Binder substitutions against a Streptomyces enamine/imine deaminase

The target is an enamine/imine deaminase from Streptomyces.

Target sequence: MNGTRHLIGSGSPLEPEIGFSRAVRVGPYVAVAGTAPIGDDGATVGPGDVHAQTVRCLDIAERALEAAGASLDDVVRTRIMLTDVTTWREAARAHGERFASVRPVTTFVEVSRFIDPAWLVEVEVDAVLP

Starting minibinder, 73 residues: GLRFVMYYRYQFEYDDGDTVTVSFEAYVDDDGETVYLEKIKIKSSPDVSEDDVEEVFEEAVEAAKKAVLALAR

Predicted structure:
Amino acid sequence: MNGTRHLIGSGSPLEPEIGFSRAVRVGPYVAVAGTAPIGDDGATVGPGDVHAQTVRCLDIAERALEAAGASLDDVVRTRIMLTDVTTWREAARAHGERFASVRPVTTFVEVSRFIDPAWLVEVEVDAVLP
Amino acid sequence: GLRFVMYYRYQFEYDDGDTVTVSFEAYVDDDGETVYLEKIKIKSSPDVSEDDVEEVFEEAVEAAKKAVLALAR
Repeated sequence: MNGTRHLIGSGSPLEPEIGFSRAVRVGPYVAVAGTAPIGDDGATVGPGDVHAQTVRCLDIAERALEAAGASLDDVVRTRIMLTDVTTWREAARAHGERFASVRPVTTFVEVSRFIDPAWLVEVEVDAVLP
Repeated sequence: GLRFVMYYRYQFEYDDGDTVTVSFEAYVDDDGETVYLEKIKIKSSPDVSEDDVEEVFEEAVEAAKKAVLALAR
């Protein structure tokens, strides 16, 4: 079988400069980059609200998955990174709303900070198409 | 007006390691329904036939249009 690789961008001119993509698909495997809770206007969604920020991250990841031909139903791994891990239950609530039946492998972990201090959470997802 | 959506790159690799790579910038119009592809670049291994390059290019364009429309929603 011949192989395909898709690099799906996000429009940032930094992507070719630094060498990164929004999502990469190789055959049935899709990786979605670390995703911050950025609104359509570039401002942070849900300031101070971990649940709202997690929902937004998952909405953005879903669009990236769809651009790669996948969906949230194909997700096998999530990684939830938080600036304050004691808030993990708020992120878990948002995660459960989307993944209760899919049940991917999941990590919750604390990081010291993100690029924008208003971001309380970032999400990475991996998916495998059938 | 046109809205920039993404940079896109599609690479096809044959069993012998030869490749065809197509990249471009993708835009949608104000209605979000018409896809425009600009700055198209095609790179192929020397042994790949022109017919095969054209086939991969057509696949890349189709995949890119689907991706752009999903992101633009």

Every structure and every change in binding described here is computed, not measured.

F4I, applied to the starting binder, is predicted to yield a much looser binder. The binder's Phe4 sits in a loop and rests against target Gly11, and with isoleucine there the binder cannot be placed reliably. A flat ring may cover exposed glycine backbone better than a branched side chain does. The starting design remains the reference, the best so far and the basis for the next design.

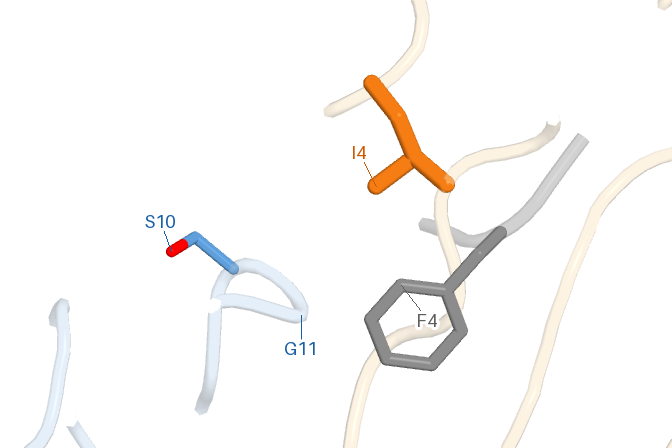
F4I beside target Ser10 and Gly11, with the old side chain in gray, the new one in orange and target residues in blue. Each close-up shows one of several predicted models, with close polar atoms joined by dashes; the text goes by what most predictions agree on, which may be fewer bonds.

In silico, R73E should lower affinity for the target. Arg73, the binder's last residue, forms a salt bridge with target Glu66. The variant's binding position is uncertain, but the likely cost is that an attraction becomes a repulsion between acids. Arg73 stays.

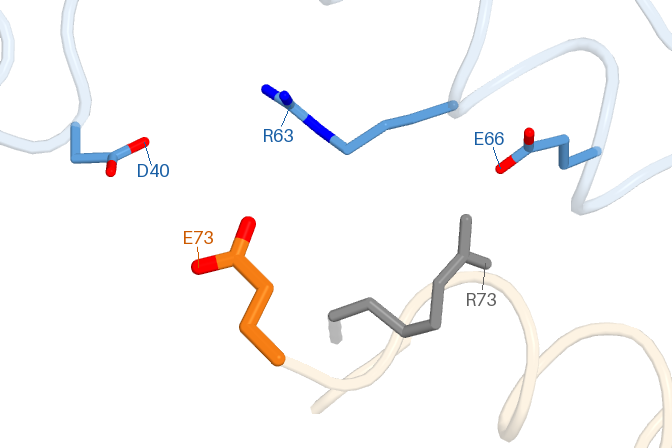
R73E with target Asp40, Arg63 and Glu66.

The mutant V5Q+E13N+D15N+A70R is predicted to be strongly affinity-reducing. In the reference, loop residue Val5 grazes target Ser10 and Gly11, strand residue Glu13 pairs its backbone with target Gly3, and Asp15 makes a backbone hydrogen bond to target Asn2. On the binder's helix, Ala70 lies against target Glu66 and Ala67, where arginine may be too large. No dependable complex emerges to separate the effects.

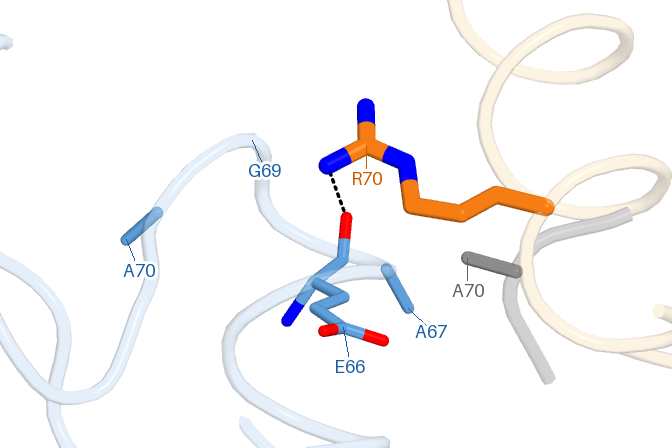
A70R with target Glu66, Ala67, Gly69 and Ala70.

Applied to the reference, Y7F+Y8F+E13K+A67S is expected to loosen binding greatly. On the binder's strand, Tyr7 covers target Gly11 and Pro16, while Tyr8 hydrogen-bonds to target His6 and leans on Ile8. The design removes both hydroxyls, reverses the charge of Glu13, and makes binder Ala67 polar where it meets the target's own Ala67. Any of these could explain why it finds no clear position.

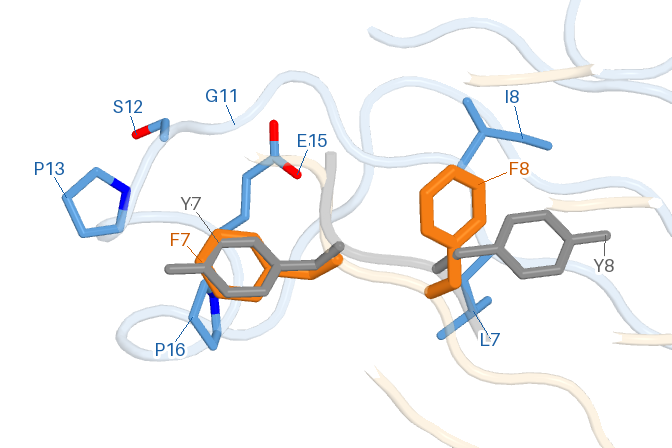
Y7F+Y8F with target Leu7, Ile8, Gly11 and Pro16 among the residues drawn.

In silico, F12K should raise affinity for the target. The binder's strand residue Phe12 lies against target Asn2 and Thr4. Lysine keeps the Asn2 contact, and binder Tyr10 now reaches Thr4 instead. A flexible side chain with a charged tip plausibly suits this polar patch better than a hydrophobic ring. This design becomes the reference.

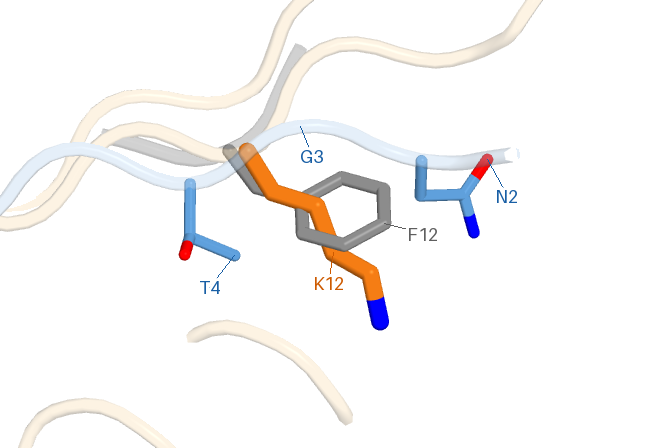
F12K with target Asn2, Gly3 and Thr4.

Prediction classes the mutant F4M+Q11M+E13D+D15E as strongly affinity-reducing. Binder Met4 only brushes target Ser10, where phenylalanine covered Gly11. Nearby, binder Met6 loses target Gly9 and binder Tyr7 loses target Pro16. Met11 and Asp13 keep their backbone bonds, Met11 adds packing against target Arg5, and Glu15 holds target Met1 as Asp15 does in the reference. The losses cluster near position 4, which casts suspicion on F4M without isolating it.

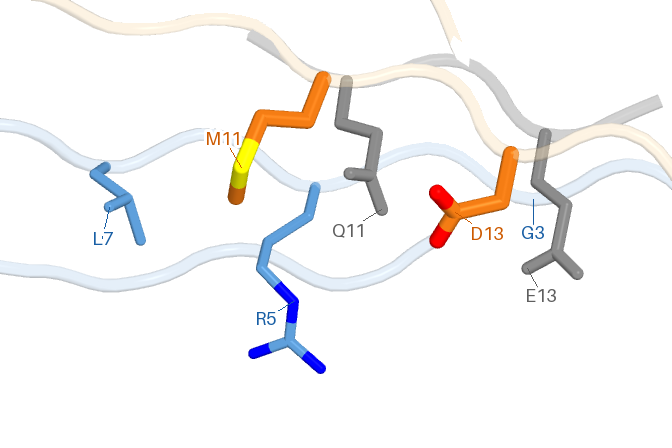
Q11M+E13D with target Gly3, Arg5 and Leu7.

F4P+Y8F+E13N+A63P, applied to the reference, yields a much looser binder in the prediction, with no trustworthy placement. The binder gives up the ring over target Gly11 and the hydroxyl available to target His6, as well as the charge of Glu13. Binder Ala63 only skims His6, but it lies in the helix, which proline could distort.

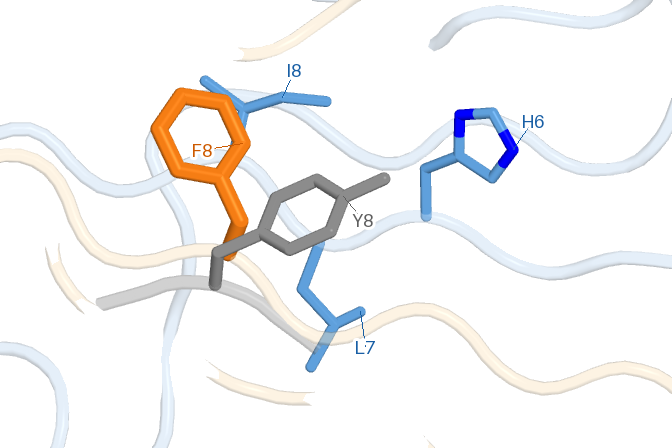
Y8F with target His6, Leu7 and Ile8.

By computation, D15Q should lower affinity sharply. Asp15, in the loop after the binder's first strand, rests against target Met1 and hydrogen-bonds to its backbone. Glutamine is longer and neutral, and the variant has no well-defined complex. The acid may be what secures the target's amino terminus, a reading consistent with glutamate keeping these contacts earlier.

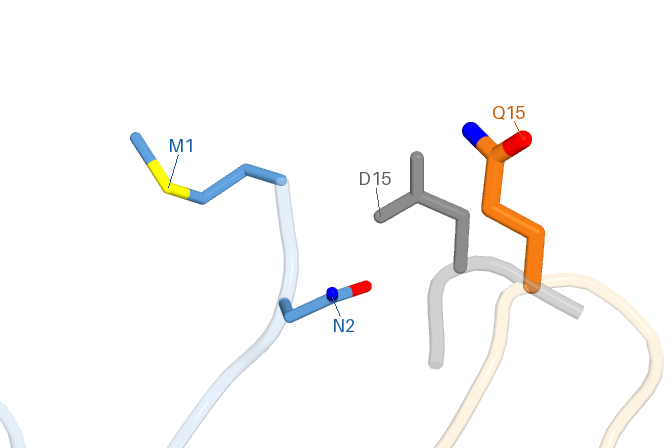
D15Q overlaid on the reference pose, with target Met1 and Asn2.

The mutant Y7F+R9N+E13L+Y14F is computed to be strongly affinity-reducing. All of these positions lie on the binder's strand: Tyr7, Arg9 and Glu13 pair with the backbones of target Gly9, Leu7 and Gly3, and Tyr14 touches target Asn2. The new contacts cannot be read with confidence. Asparagine is a poor strand former and might weaken the pairing, though the other substitutions could matter as much.

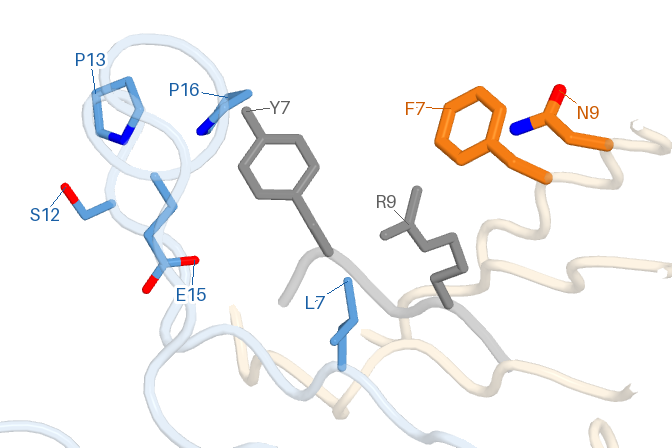
Y7F+R9N overlaid on the reference pose, with target Leu7, Ser12, Pro13, Glu15 and Pro16.

Introducing Y8V+E13P+Y14A+A70R is predicted to give a far looser binder, whose position is unresolved. Proline lacks the amide hydrogen used in strand pairing, a probable liability opposite target Gly3. Valine and alanine remove the rings that meet target Ile8 and Asn2, and arginine again puts bulk beside target Glu66 and Ala67.

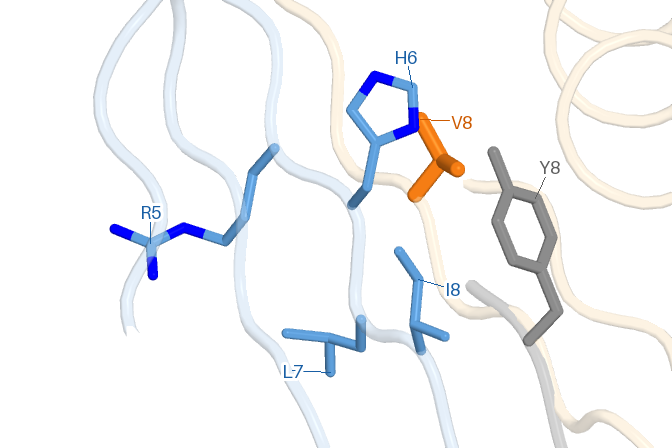
Y8V overlaid on the reference pose, with target Arg5, His6, Leu7 and Ile8.

In silico, E13M should greatly lower affinity for the target. Binder Glu13 meets target Gly3 through a backbone hydrogen bond, which methionine could in principle also make, yet the variant cannot be placed reliably. The contacts do not explain this result. It does caution against blaming other positions in designs that also replace Glu13.

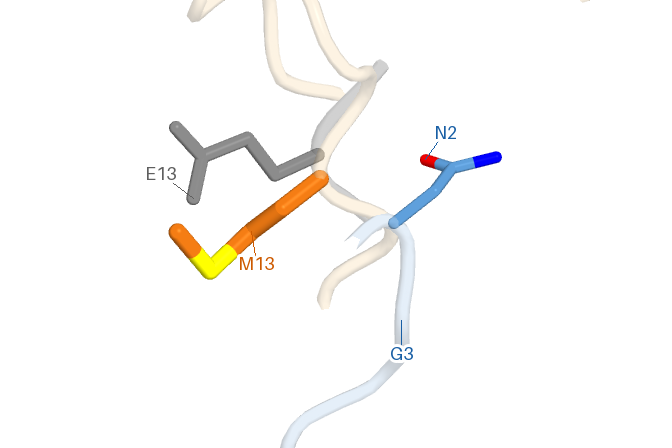
E13M with target Asn2 and Gly3.

For the mutant Y8Q+R9L+E13Q+A67W, the predicted effect is strongly affinity-reducing, and no convincing complex forms. The binder loses the Tyr8 ring against target Ile8, changes the side chain lying on target Leu7, and neutralizes Glu13. Tryptophan may also be too bulky where the binder's helix approaches target Ala67.

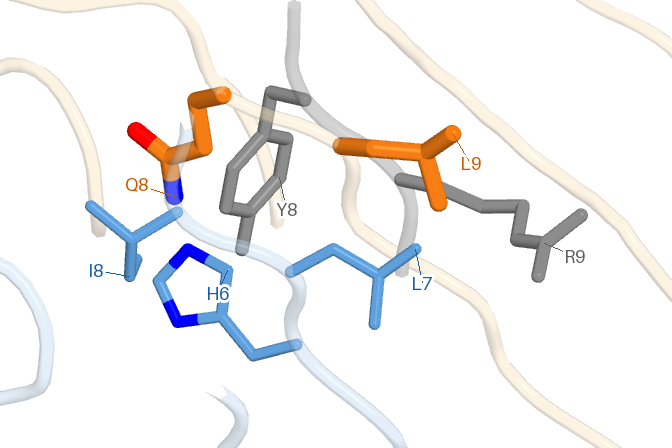
Y8Q+R9L with target His6, Leu7 and Ile8.

R9K+E13M+Y14I+A67V, applied to the reference, is expected to yield a much looser binder. Lysine preserves the charge beside target Leu7, while branched side chains replace the binder's tyrosine at target Asn2 and its alanine at target Ala67. Their new contacts are uncertain. E13M alone produces a large predicted loss, so this design says little about the others.

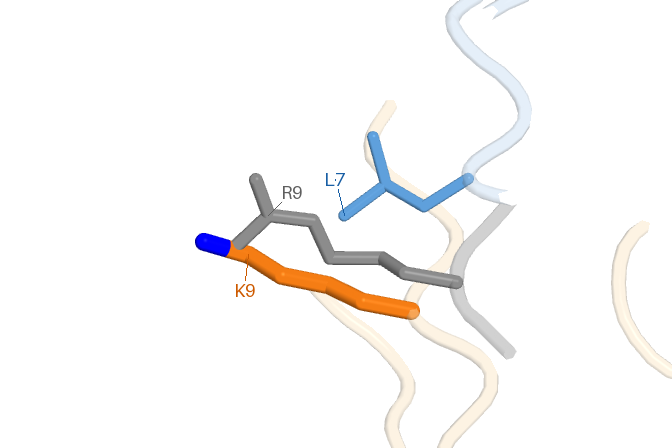
R9K with target Leu7.

In the model, M6Q+Y8L+L71V+R73W should lower affinity substantially. Binder Met6 covers target Gly9, Tyr8 engages target His6 and Ile8, and Leu71 rests on target Arg63 and Ala67. Replacing Arg73 removes a close like-charge encounter with target Arg63, but also the salt bridge to Glu66. The variant has no settled position, perhaps because strand and helix are disturbed together.

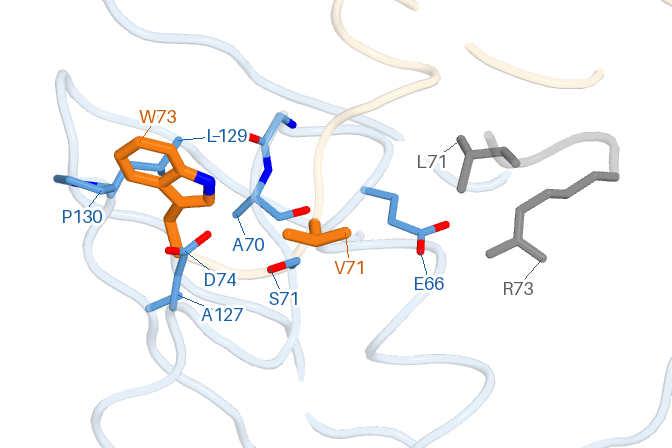
L71V+R73W overlaid on the reference pose, with target residues including Glu66, Gly69 and Ala70.

The mutant M6D+Y7N+R9Y+D15I is classed by prediction as strongly affinity-reducing, with its binding geometry in doubt. Short polar side chains replace those covering target Gly9 and Pro16, and a ring replaces the arginine on target Leu7. Isoleucine offers no side-chain hydrogen bond to target Met1. Both ends of the binder's strand may therefore lose their hold.

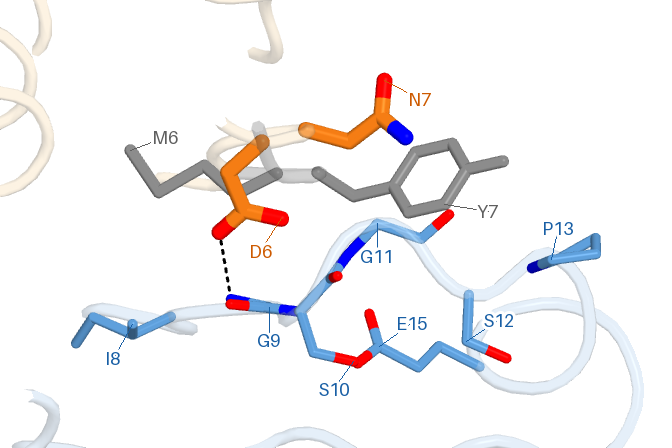
M6D+Y7N with the target stretch from Ile8 to Pro13, and Glu15.

Q11N, applied to the reference, is predicted to yield a far looser binder. Binder Gln11 pairs its backbone with target Arg5, and shortening it by one carbon leaves no reliable complex. The contacts offer no direct reason, although asparagine's low preference for strands could unsettle the middle of the pairing.

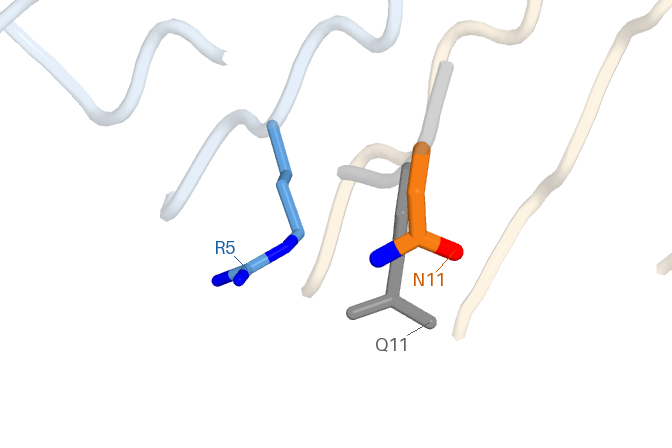
Q11N with target Arg5.

In silico, Y10Q+Q11L+K12R+D15L should lower affinity steeply. The binder loses the Tyr10 ring spanning target Thr4 and His6, and the Asp15 acid at target Met1. Leucine now sits at the position paired with target Arg5, and arginine at the one touching Asn2. The resulting contacts are unclear, but given D15Q, losing the acid might be enough.

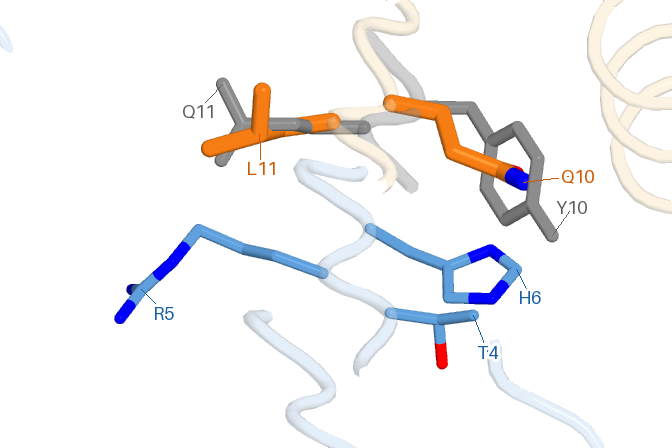
Y10Q+Q11L overlaid on the reference pose, with target Thr4, Arg5 and His6.

The mutant R9Y+Y10H+E13A+A70D is modelled as strongly affinity-reducing and has no dependable placement. It alters the binder side chains against target Leu7, Thr4 and His6, and again removes Glu13. Aspartate in place of binder Ala70 also brings an acid next to target Glu66, where repulsion is plausible.

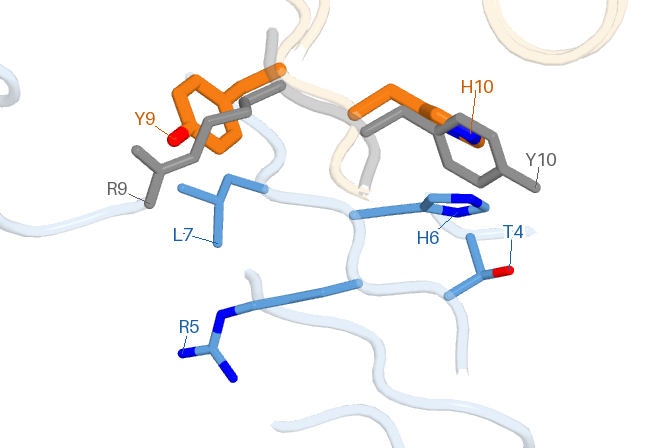
R9Y+Y10H with target Thr4, Arg5, His6 and Leu7.

R9Q+Q11E+V61A+A63F, applied to the reference, is predicted to yield a much tighter binder. Where binder Ala63 only skims target His6, Phe63 reaches from the helix to His6, Ile8 and Ala68. Gln9 and Glu11 retain the backbone bonds to target Leu7 and Arg5, and Gln9 still rests on Leu7. Helix position 61 has no steady target contact as either valine or alanine. Binder Phe4 also gains target Ser10, and Tyr7 gains target Pro13. Hydrophobic filling by Phe63 is an attractive explanation, and Glu11 may complement the charge of Arg5, but no substitution is tested alone. This design becomes the reference.

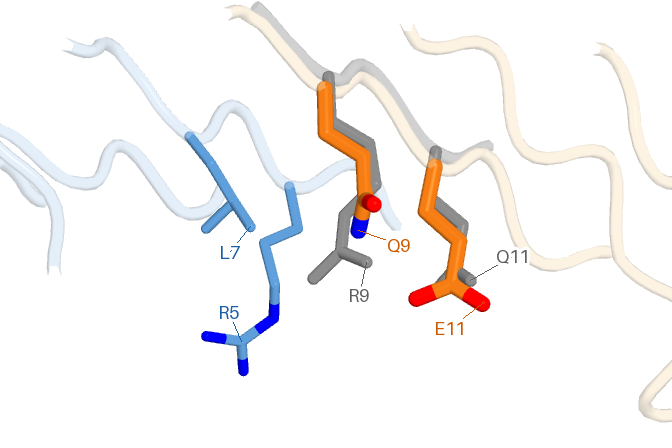
R9Q+Q11E with target Arg5 and Leu7.

The best design overall carries R9Q+Q11E+F12K+V61A+A63F. It has a confidently modelled interface and is predicted to bind far better than the start.

Final sequence: GLRFVMYYQYEKEYDDGDTVTVSFEAYVDDDGETVYLEKIKIKSSPDVSEDDVEEVFEEAAEFAKKAVLALAR

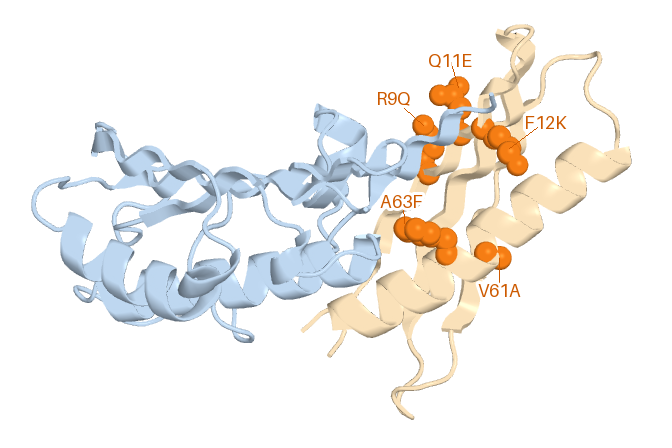
The whole final complex, with the target in pale blue, the binder in pale orange and the side chains that differ from the start as orange spheres.

The predictions favor a binder that lays a strand along the target's amino-terminal segment, with binder positions 5, 7, 9, 11 and 13 bonding to the backbones of target Gly11, Gly9, Leu7, Arg5 and Gly3. Around that pairing they favor broad packing side chains at Phe4, Met6, Tyr7, Tyr8 and Tyr10, with Tyr8 also hydrogen-bonding to target His6. Polar residues complete the stretch: Gln9, Glu11, Lys12, Glu13 and Asp15. Single substitutions support phenylalanine over isoleucine at 4, lysine over phenylalanine at 12, glutamate over methionine at 13, and aspartate over glutamine at 15.

On the binder's helix, the favored arrangement is an aromatic ring at 63 between the target's strand and helix, small alanines at 67 and 70, and leucine at 71, followed by Arg73 paired with target Glu66. The helix preferences rest on combined substitutions and are less certain. The predictions argue against an acid at 73 or asparagine at 11 and, more tentatively, against proline in the strand or helix and bulk or charge at 67 and 70. They also discourage treating a position as free to vary merely because it meets the target only through its backbone.